Sequence edits in a minibinder directed at RecU

The target was the Holliday junction resolvase RecU from an unclassified Mycoplasma, or possibly one domain of it. Its site comprised a helical surface, a short strand and neighboring loops, and the binder was a 69-residue miniprotein. All structures and outcomes were computational predictions, and none was confirmed by experiment.

Target sequence: MWVWKKRLNSGLWWELIINQTIRLYQDQKVALIHKLALETKIFKTERAKPFKRVTNALIFARSRADYYGLFQGRFIAFEAKSTIKNSWAVNQIKPHQLKYLLEVEQLGGISFCLVAFLTQTRFFVVPMTFLRQNRQSVYSLVQIEKVACETSLRYPGYLDLLSCVKKLTWHSSD

Starting binder: MQIEVKREKAKALLEALDAYFEKLGYQLSQLGDPDAGARHVFVNAFPSDSDEDDEDAEPPFQIFIEIRD

Computed backbone of the complex, before any changes:
């Protein structure tokens, strides 16, 4: 059970892990990956001293992919999704996001969905072959484990994401 | 800092870390739940007086806990 303390929420932890991962890759000069900024329109706030908390907003950006970049001369794009349950809802990927990832793959790029099971601290690179043919709305961790490449969380808090990405490019080149 | 602990002892370790750091003036943030089958637990310790507006604040301690079965 998650012990309640004054701490980052699960979404901020996921963002922290990804940011540390892509920064490490840039520092090591092995991949250049950026996060696409989202535009929002704020409708409602509440007082949360010393600031205001946004309680209602419209997201204008029709994000094609949350993350994009370059790895070994290939364009890479992916969505990052998370759950605190032991199951993941595939419909977290919006139709526009899925369409973009498919277009990237069709044009010879590398695309996938990076899925975090945050309470289990398990992370998966879900390939487009699964996402294209997915018929269920919700998949358990055990089901995802069978169809996805598990990536490892390494000290001090980054993912060994590129080992899974290499497997995707290896199959396509053969 | 990296620590390894058996799953059945992980909750006690996390409670001890929380108490230890609270006594030193730190608050903890935790990712991962040993009782939910987590293989790792991340802990960031922040000074209790740190403000979310402090743009230069970084956690002074990151504790990476590997859970053994």
């Amino acid at each position: 059970m998650w012990v309640w303390k004054k701490r980052l929420n699960s979404g901020l932890w996921w963002e922290l892990i990804i940011n540390q991962t892509i920064r490490l890759y840039q520092d090591q000069k092995v991949a250049l990956i950026h996060k696409l900024a989202l535009e929002t329109k704020i409708f409602k706030t509440e007082r949360a001293k010393p600031f205001k908390r946004v309680t209602n907003a419209l997201i204008f950006a029709r994000s094609r992919a949350d993350y994009y970049g370059l790895f070994q001369g290939r364009f890479i794009a992916f969505e990052a999704k998370s759950t605190i349950k032991n199951s993941w809802a595939v419909n977290q990927i919006k139709p526009h996001q899925l369409k973009y990832l498919l277009e990237v793959e069709q044009l010879g790029g590398i695309s996938f969905c990076l899925v975090a099971f945050l309470t289990q601290t398990r992370f998966f690179v879900v390939p487009m072959t699964f996402l294209r043919q997915n018929r269920q709305s919700v998949y358990s961790l055990v089901q995802i484990e069978k169809v996805a490449c598990e990536t490892s969380l390494r000290y001090p808090g980054y993912l060994d994401l590129l080992s899974c990405v290499k497997k995707l490019t290896w199959h396509s080149s053969d | 800092m990296q620590i390894e602990v058996k799953r059945e002892k992980a909750k006690a370790l996390l409670e001890a870390l929380d108490a230890y750091f609270e006594k030193l003036g730190y608050q903890l943030s935790q990712l991962g739940d040993p009782d939910a089958g987590a293989r790792h637990v991340f802990v960031n310790a922040f000074p209790s007086d740190s403000d979310e507006d402090d743009e230069d604040a970084e956690p002074p301690f990151q504790i990476f806990i590997e859970i053994r079965d």

In the starting model, the binder's second and third strands covered target Trp13 through Ser29, Leu31, Phe42 and Asn44. The loop between them made backbone hydrogen bonds to target Thr119, Gln120 and Thr121, while Phe64, on the fourth strand, rested on target Leu153 and Tyr155. Each mutant was made from and compared with the current lead, initially this design. Below, residues not assigned to the target belong to the binder.

(1) The Leu28Ala/Gly32Leu mutant was scored against the current lead, and its predicted binding was judged far worse. Leu28, on the second strand, had only grazed target Lys6, and loop residue Gly32 had lain near target Trp2, Leu118, Thr119 and Thr121. The mutant could not be placed reliably. Leucine may have crowded the space left by glycine, although the edits were not separated.

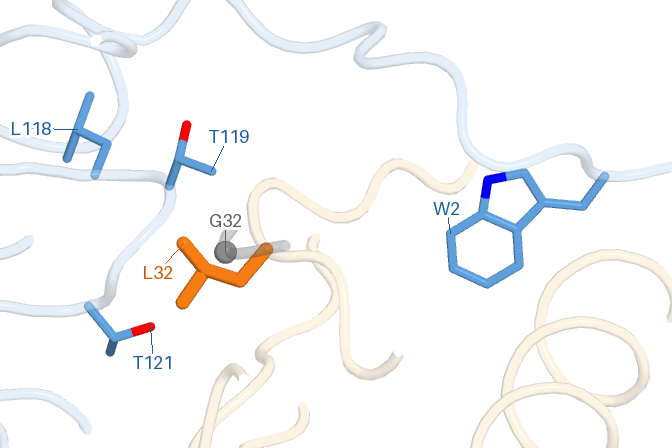
Gly32Leu beside target Trp2, Leu118, Thr119 and Thr121, with the old side chain gray, the new one orange and target residues blue. Each close-up shows one of several predicted models, with close polar atoms joined by dashes; some don't hold up in repeat predictions, and the text doesn't count them.

(2) With Ala38Ile/Arg39Tyr applied, binding was predicted to be greatly reduced. In the loop, Ala38 had rested on target Gln120, while Arg39 had made backbone hydrogen bonds to target Gln120 and Thr121 and a salt bridge to target Glu150. No dependable binding arrangement emerged. Either added bulk or the lost charge could have been responsible.

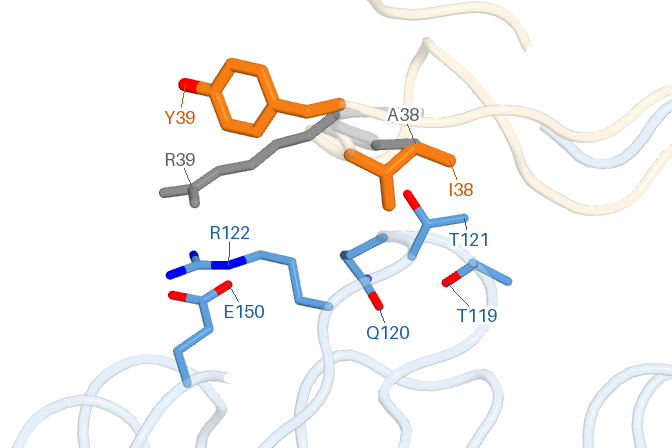
Arg39Tyr and Ala38Ile, laid onto the earlier design's pose, with target Thr119, Gln120, Thr121, Arg122 and Glu150.

(3) Asn44Arg/Glu55Ile was favorable for modelled binding, and the mutant became the current lead. On the third strand, Arg44 lay against target Trp13 as asparagine had, while loop position 55 made no lasting contact in either form. Arginine's long, flat-ended side chain suits an aromatic face, which may have helped. Elsewhere, Gln27 gained a hydrogen bond to target Arg7 and Phe42 reached target Pro156, although Ser29 and Gln62 lost hydrogen bonds to target Leu8 and Gln20, respectively.

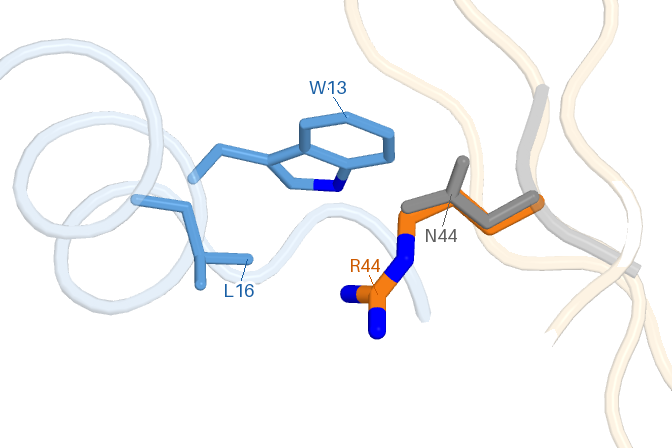
Asn44Arg beside target Trp13 and Leu16.

(4) Predicted engagement of the target by the Leu14Phe/Asp33Asn mutant waned. Helix residue Leu14 had made no persistent contact, whereas phenylalanine met target Trp2 and Lys5. Asn33 kept the loop's backbone bond to target Thr119 and added packing on target Trp4, but Arg39 no longer rested on target Arg122. Extra contact with the target's N-terminus thus brought no net benefit, and the cause of the decline remained unclear.

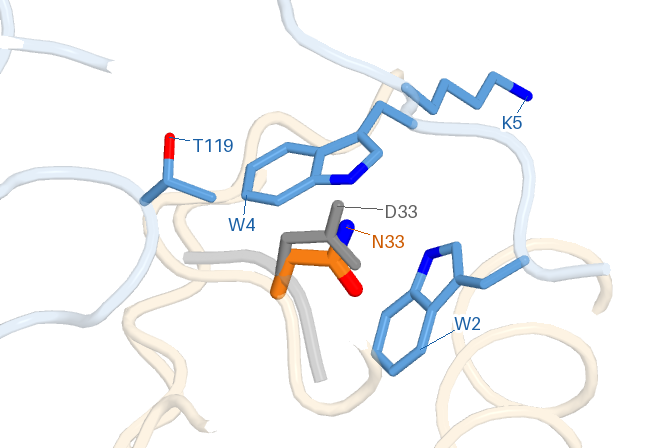
Asp33Asn with target Trp2, Trp4, Lys5 and Thr119.

(5) The predicted binding outcome for Asp33Glu/Glu52Leu was a wash, and the current lead was retained. Glu33 preserved both the negative charge and the backbone bond to target Thr119, and also packed against that residue. In another loop, Leu52 only brushed target Leu12, on which glutamate had rested, and the Gln27 bond to target Arg7 disappeared. These changes were apparently minor or offset one another.

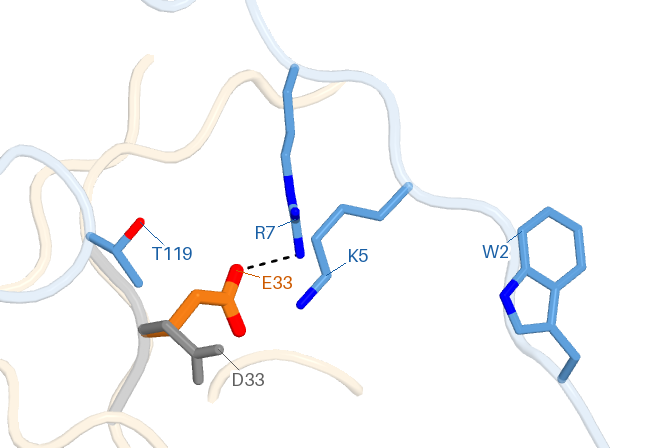
Asp33Glu with target Trp2, Lys5, Arg7 and Thr119.

(6) As a result of Leu28Tyr/Gly37Leu, computed affinity was neither appreciably gained nor lost. Leu28 had skimmed target Arg7, and tyrosine found no stable partner. Loop position 37 remained in marginal contact with target Gln120. Both positions seemed peripheral enough to accept larger side chains, which made Gly32Leu the likelier cause of the first mutant's loss.

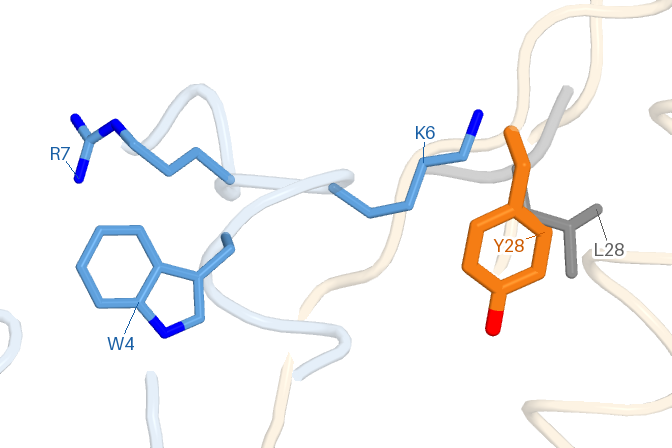
Leu28Tyr near target Trp4, Lys6 and Arg7.

(7) When Arg44Phe/Glu52Asp was compared with the current lead, its predicted binding was judged worse. Phe44 retained contact with target Trp13 and added target Trp4, but the binder shifted, losing the Ser29 hydrogen bond to target Trp13 and Leu31 packing on target Thr121. The shorter Asp52 no longer reached target Leu12. Because weakening that contact had been tolerated in mutant 5, replacing the flexible, charged arginine with a rigid ring was the more probable liability.

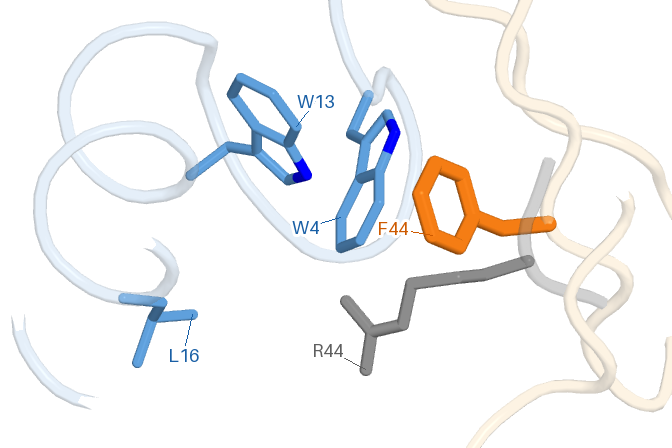
Arg44Phe with target Trp4, Trp13 and Leu16.

(8) With Leu28Met/Ala38Val applied, binding was expected to be sharply reduced. The slight contact of Leu28 with target Arg7 and the packing of Ala38 on target Gln120 gave way to a complex too uncertain to interpret. Since position 28 had accepted tyrosine, suspicion fell on valine, whose branched side chain may not have fitted where alanine's methyl group sat.

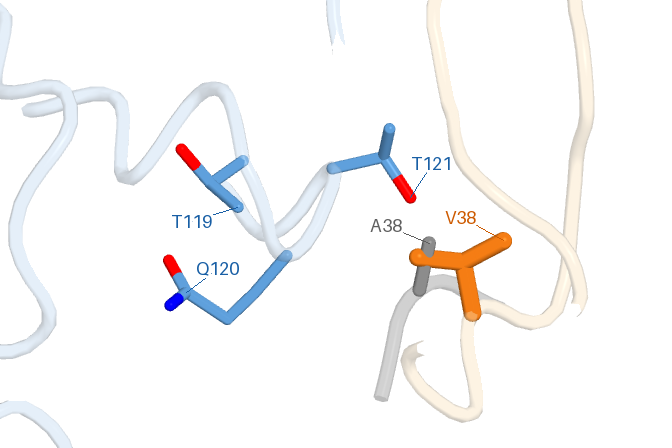
Ala38Val beside target Thr119, Gln120 and Thr121.

(9) Ala36Thr/Ala38His was strongly unfavorable for predicted binding. Ala36 had sat in the loop at the fringe of target Thr119 and Gln120, and Ala38 directly against the latter. Again, no credible placement was obtained. Histidine is polar and branches farther from the backbone than valine or isoleucine, so size appeared the common problem at position 38, though Thr36 may have contributed.

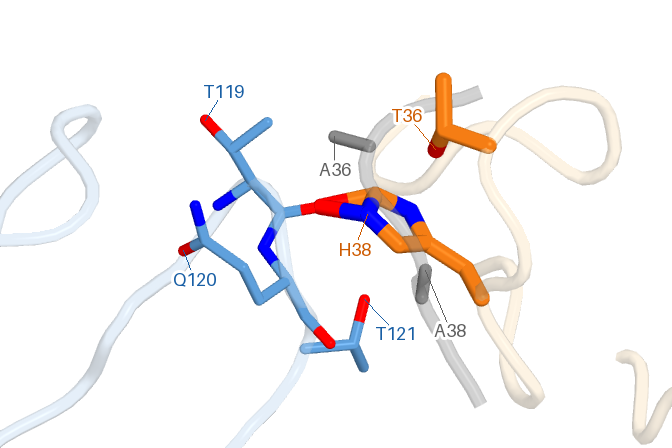
Ala38His and Ala36Thr beside target Thr119, Gln120 and Thr121.

(10) Modelled engagement of the target by the Gln30Thr/Phe64Leu mutant intensified, and it became the current lead. On the second strand, Gln30 had packed against target Trp4 and Leu8. Thr30 instead met target Trp2 and Trp4 and made a backbone hydrogen bond to target Trp13. Leu64 kept phenylalanine's contacts with target Leu153, Arg154 and Tyr155, and Leu14 gained contact with target Trp2 and Trp4. Threonine favors strand conformations and may have helped position the backbone.

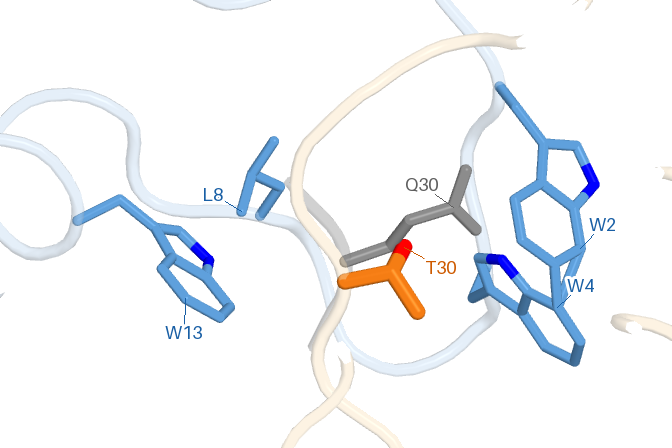
Gln30Thr with target Trp2, Trp4, Leu8 and Trp13.

(11) For Phe42Leu/Val43Ala, the predicted binding outcome was a gain, and both third-strand edits were carried forward. Phe42 had touched target Trp13 and Gly157, and leucine added target Ile17 and Leu153. Ala43 lightly touched target Trp13, where valine had made no regular contact. The binder shifted, bringing His40, Phe46 and Gln62 onto target Leu153, Leu8 and Pro156, respectively, while Leu14 left the target's N-terminus and Ser29 lost its bond to target Trp13. The smaller side chains plausibly let the sheet settle better into this hydrophobic patch.

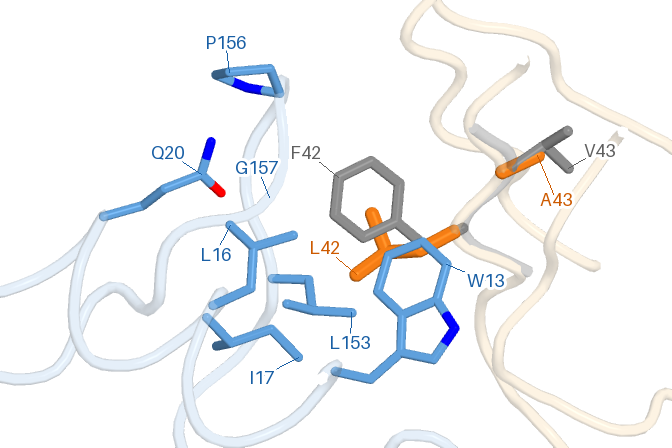
Phe42Leu and Val43Ala with target Trp13, Leu16, Ile17, Gln20, Leu153, Pro156 and Gly157.

(12) Following Ala36Gln/Leu64Phe, expected affinity was essentially unchanged, and neither edit was kept. Gln36 turned a glancing contact with target Thr119 into packing. The restored Phe64 kept leucine's partners and extended to target Pro156 and Gly157, while Gln62 left that proline. Either hydrophobic residue therefore seemed adequate at position 64, suggesting, without proving, that Thr30 had mattered more in mutant 10.

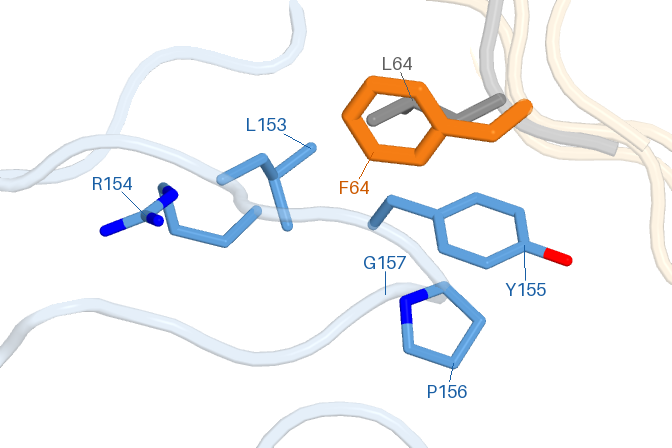
Leu64Phe with target Leu153, Arg154, Tyr155, Pro156 and Gly157.

(13) The Gln2Ile/Ala38Thr mutant was assessed against the current lead, and its computed binding was far worse. On the first strand, Ile2 rested on target Tyr155 as glutamine had. Thr38 kept alanine's packing on target Gln120 and added hydrogen bonds to that residue's backbone and to target Thr121. However, Arg39 lost its backbone bonds to the same residues and its contact with target Arg122. The larger side chain had apparently displaced the loop's backbone pairing, which its own bonds could not replace.

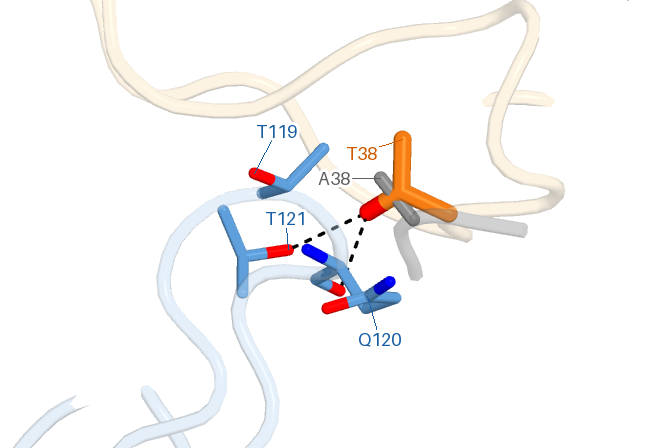
Ala38Thr beside target Thr119, Gln120 and Thr121.

(14) With Leu42Ile/Arg44Val applied, binding was predicted to be reduced. Ile42 kept target Trp13, Ile17 and Leu153 but lost target Gly157. Arg44 had by then been packing on target Trp13 and Leu16 and hydrogen bonding to target Gln20, whereas valine reached only the tryptophan. The binder shifted, and Thr30 lost its backbone bond to target Trp13. Side chains that branch close to the backbone probably lacked the necessary reach, although the share of each edit was unknown.

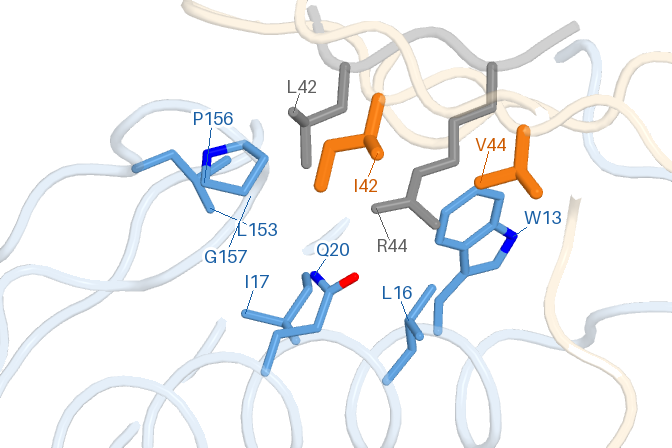
Leu42Ile and Arg44Val with target Trp13, Leu16, Ile17, Gln20, Leu153, Pro156 and Gly157.

(15) Gly37Ala/Arg39Ser was neutral for predicted binding and was not adopted. Position 37 still only skirted target Gln120. Ser39 gave up the salt bridge to target Glu150 but preserved the backbone bonds to target Gln120 and Thr121, and added a hydrogen bond to the latter's backbone. It also removed a positive charge beside target Arg122, perhaps in compensation. Backbone pairing thus seemed more important here than the salt bridge.

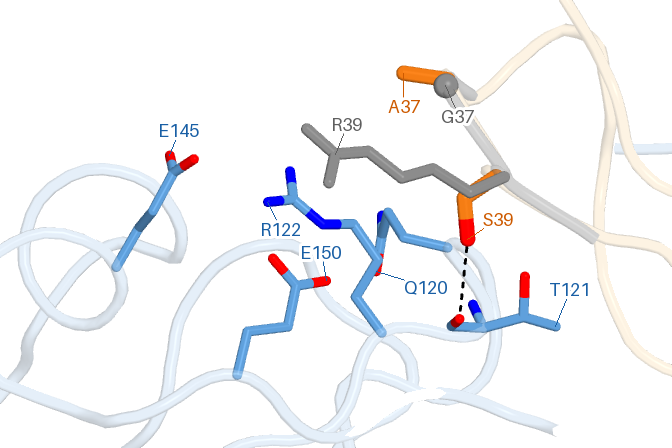
Arg39Ser and Gly37Ala with target Gln120, Thr121, Arg122, Glu145 and Glu150.

The best design overall was mutant 11, carrying Gln30Thr/Phe42Leu/Val43Ala/Asn44Arg/Glu55Ile/Phe64Leu. It was predicted to bind far better than the starting design, and its interface was modelled with confidence.

Final binder: MQIEVKREKAKALLEALDAYFEKLGYQLSTLGDPDAGARHVLARAFPSDSDEDDIDAEPPFQILIEIRD

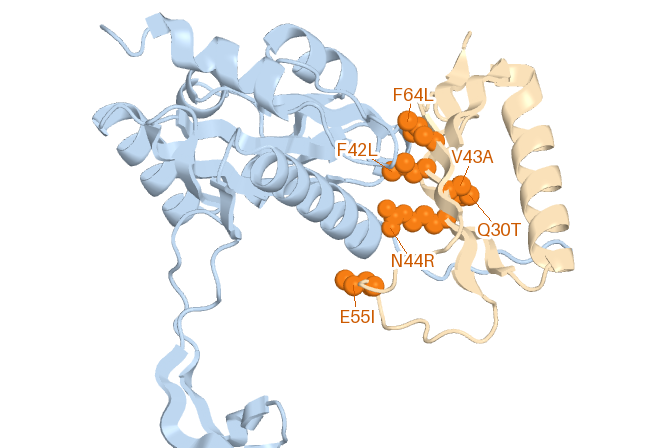
The whole final complex, with the target pale blue, the binder pale orange and side chains that differ from the start as orange spheres.

The predictions favored a binder sheet fitted around target Trp13. This meant leucine at position 42, beside Ala43, to bridge target Trp13, Ile17, Leu153 and Gly157, and a long, polar-tipped arginine at 44 to reach target Leu16 and Gln20. Thr30 and Leu31 supplied a backbone bond and hydrophobic packing, and either leucine or phenylalanine at 64 covered target Leu153 to Tyr155. The other anchor was backbone bonding from positions 33, 39 and 40 to target Thr119 through Thr121, with aspartate or glutamate accepted at 33 and arginine or serine at 39.

Because edits came in pairs, these preferences remained inferences. The predictions argued most strongly against enlarging Ala38, since every replacement tried accompanied a large loss. More tentatively, they disfavored bulk at Gly32, isoleucine at 42, phenylalanine or valine at 44, and added contact with the target's N-terminus at the expense of the two anchors.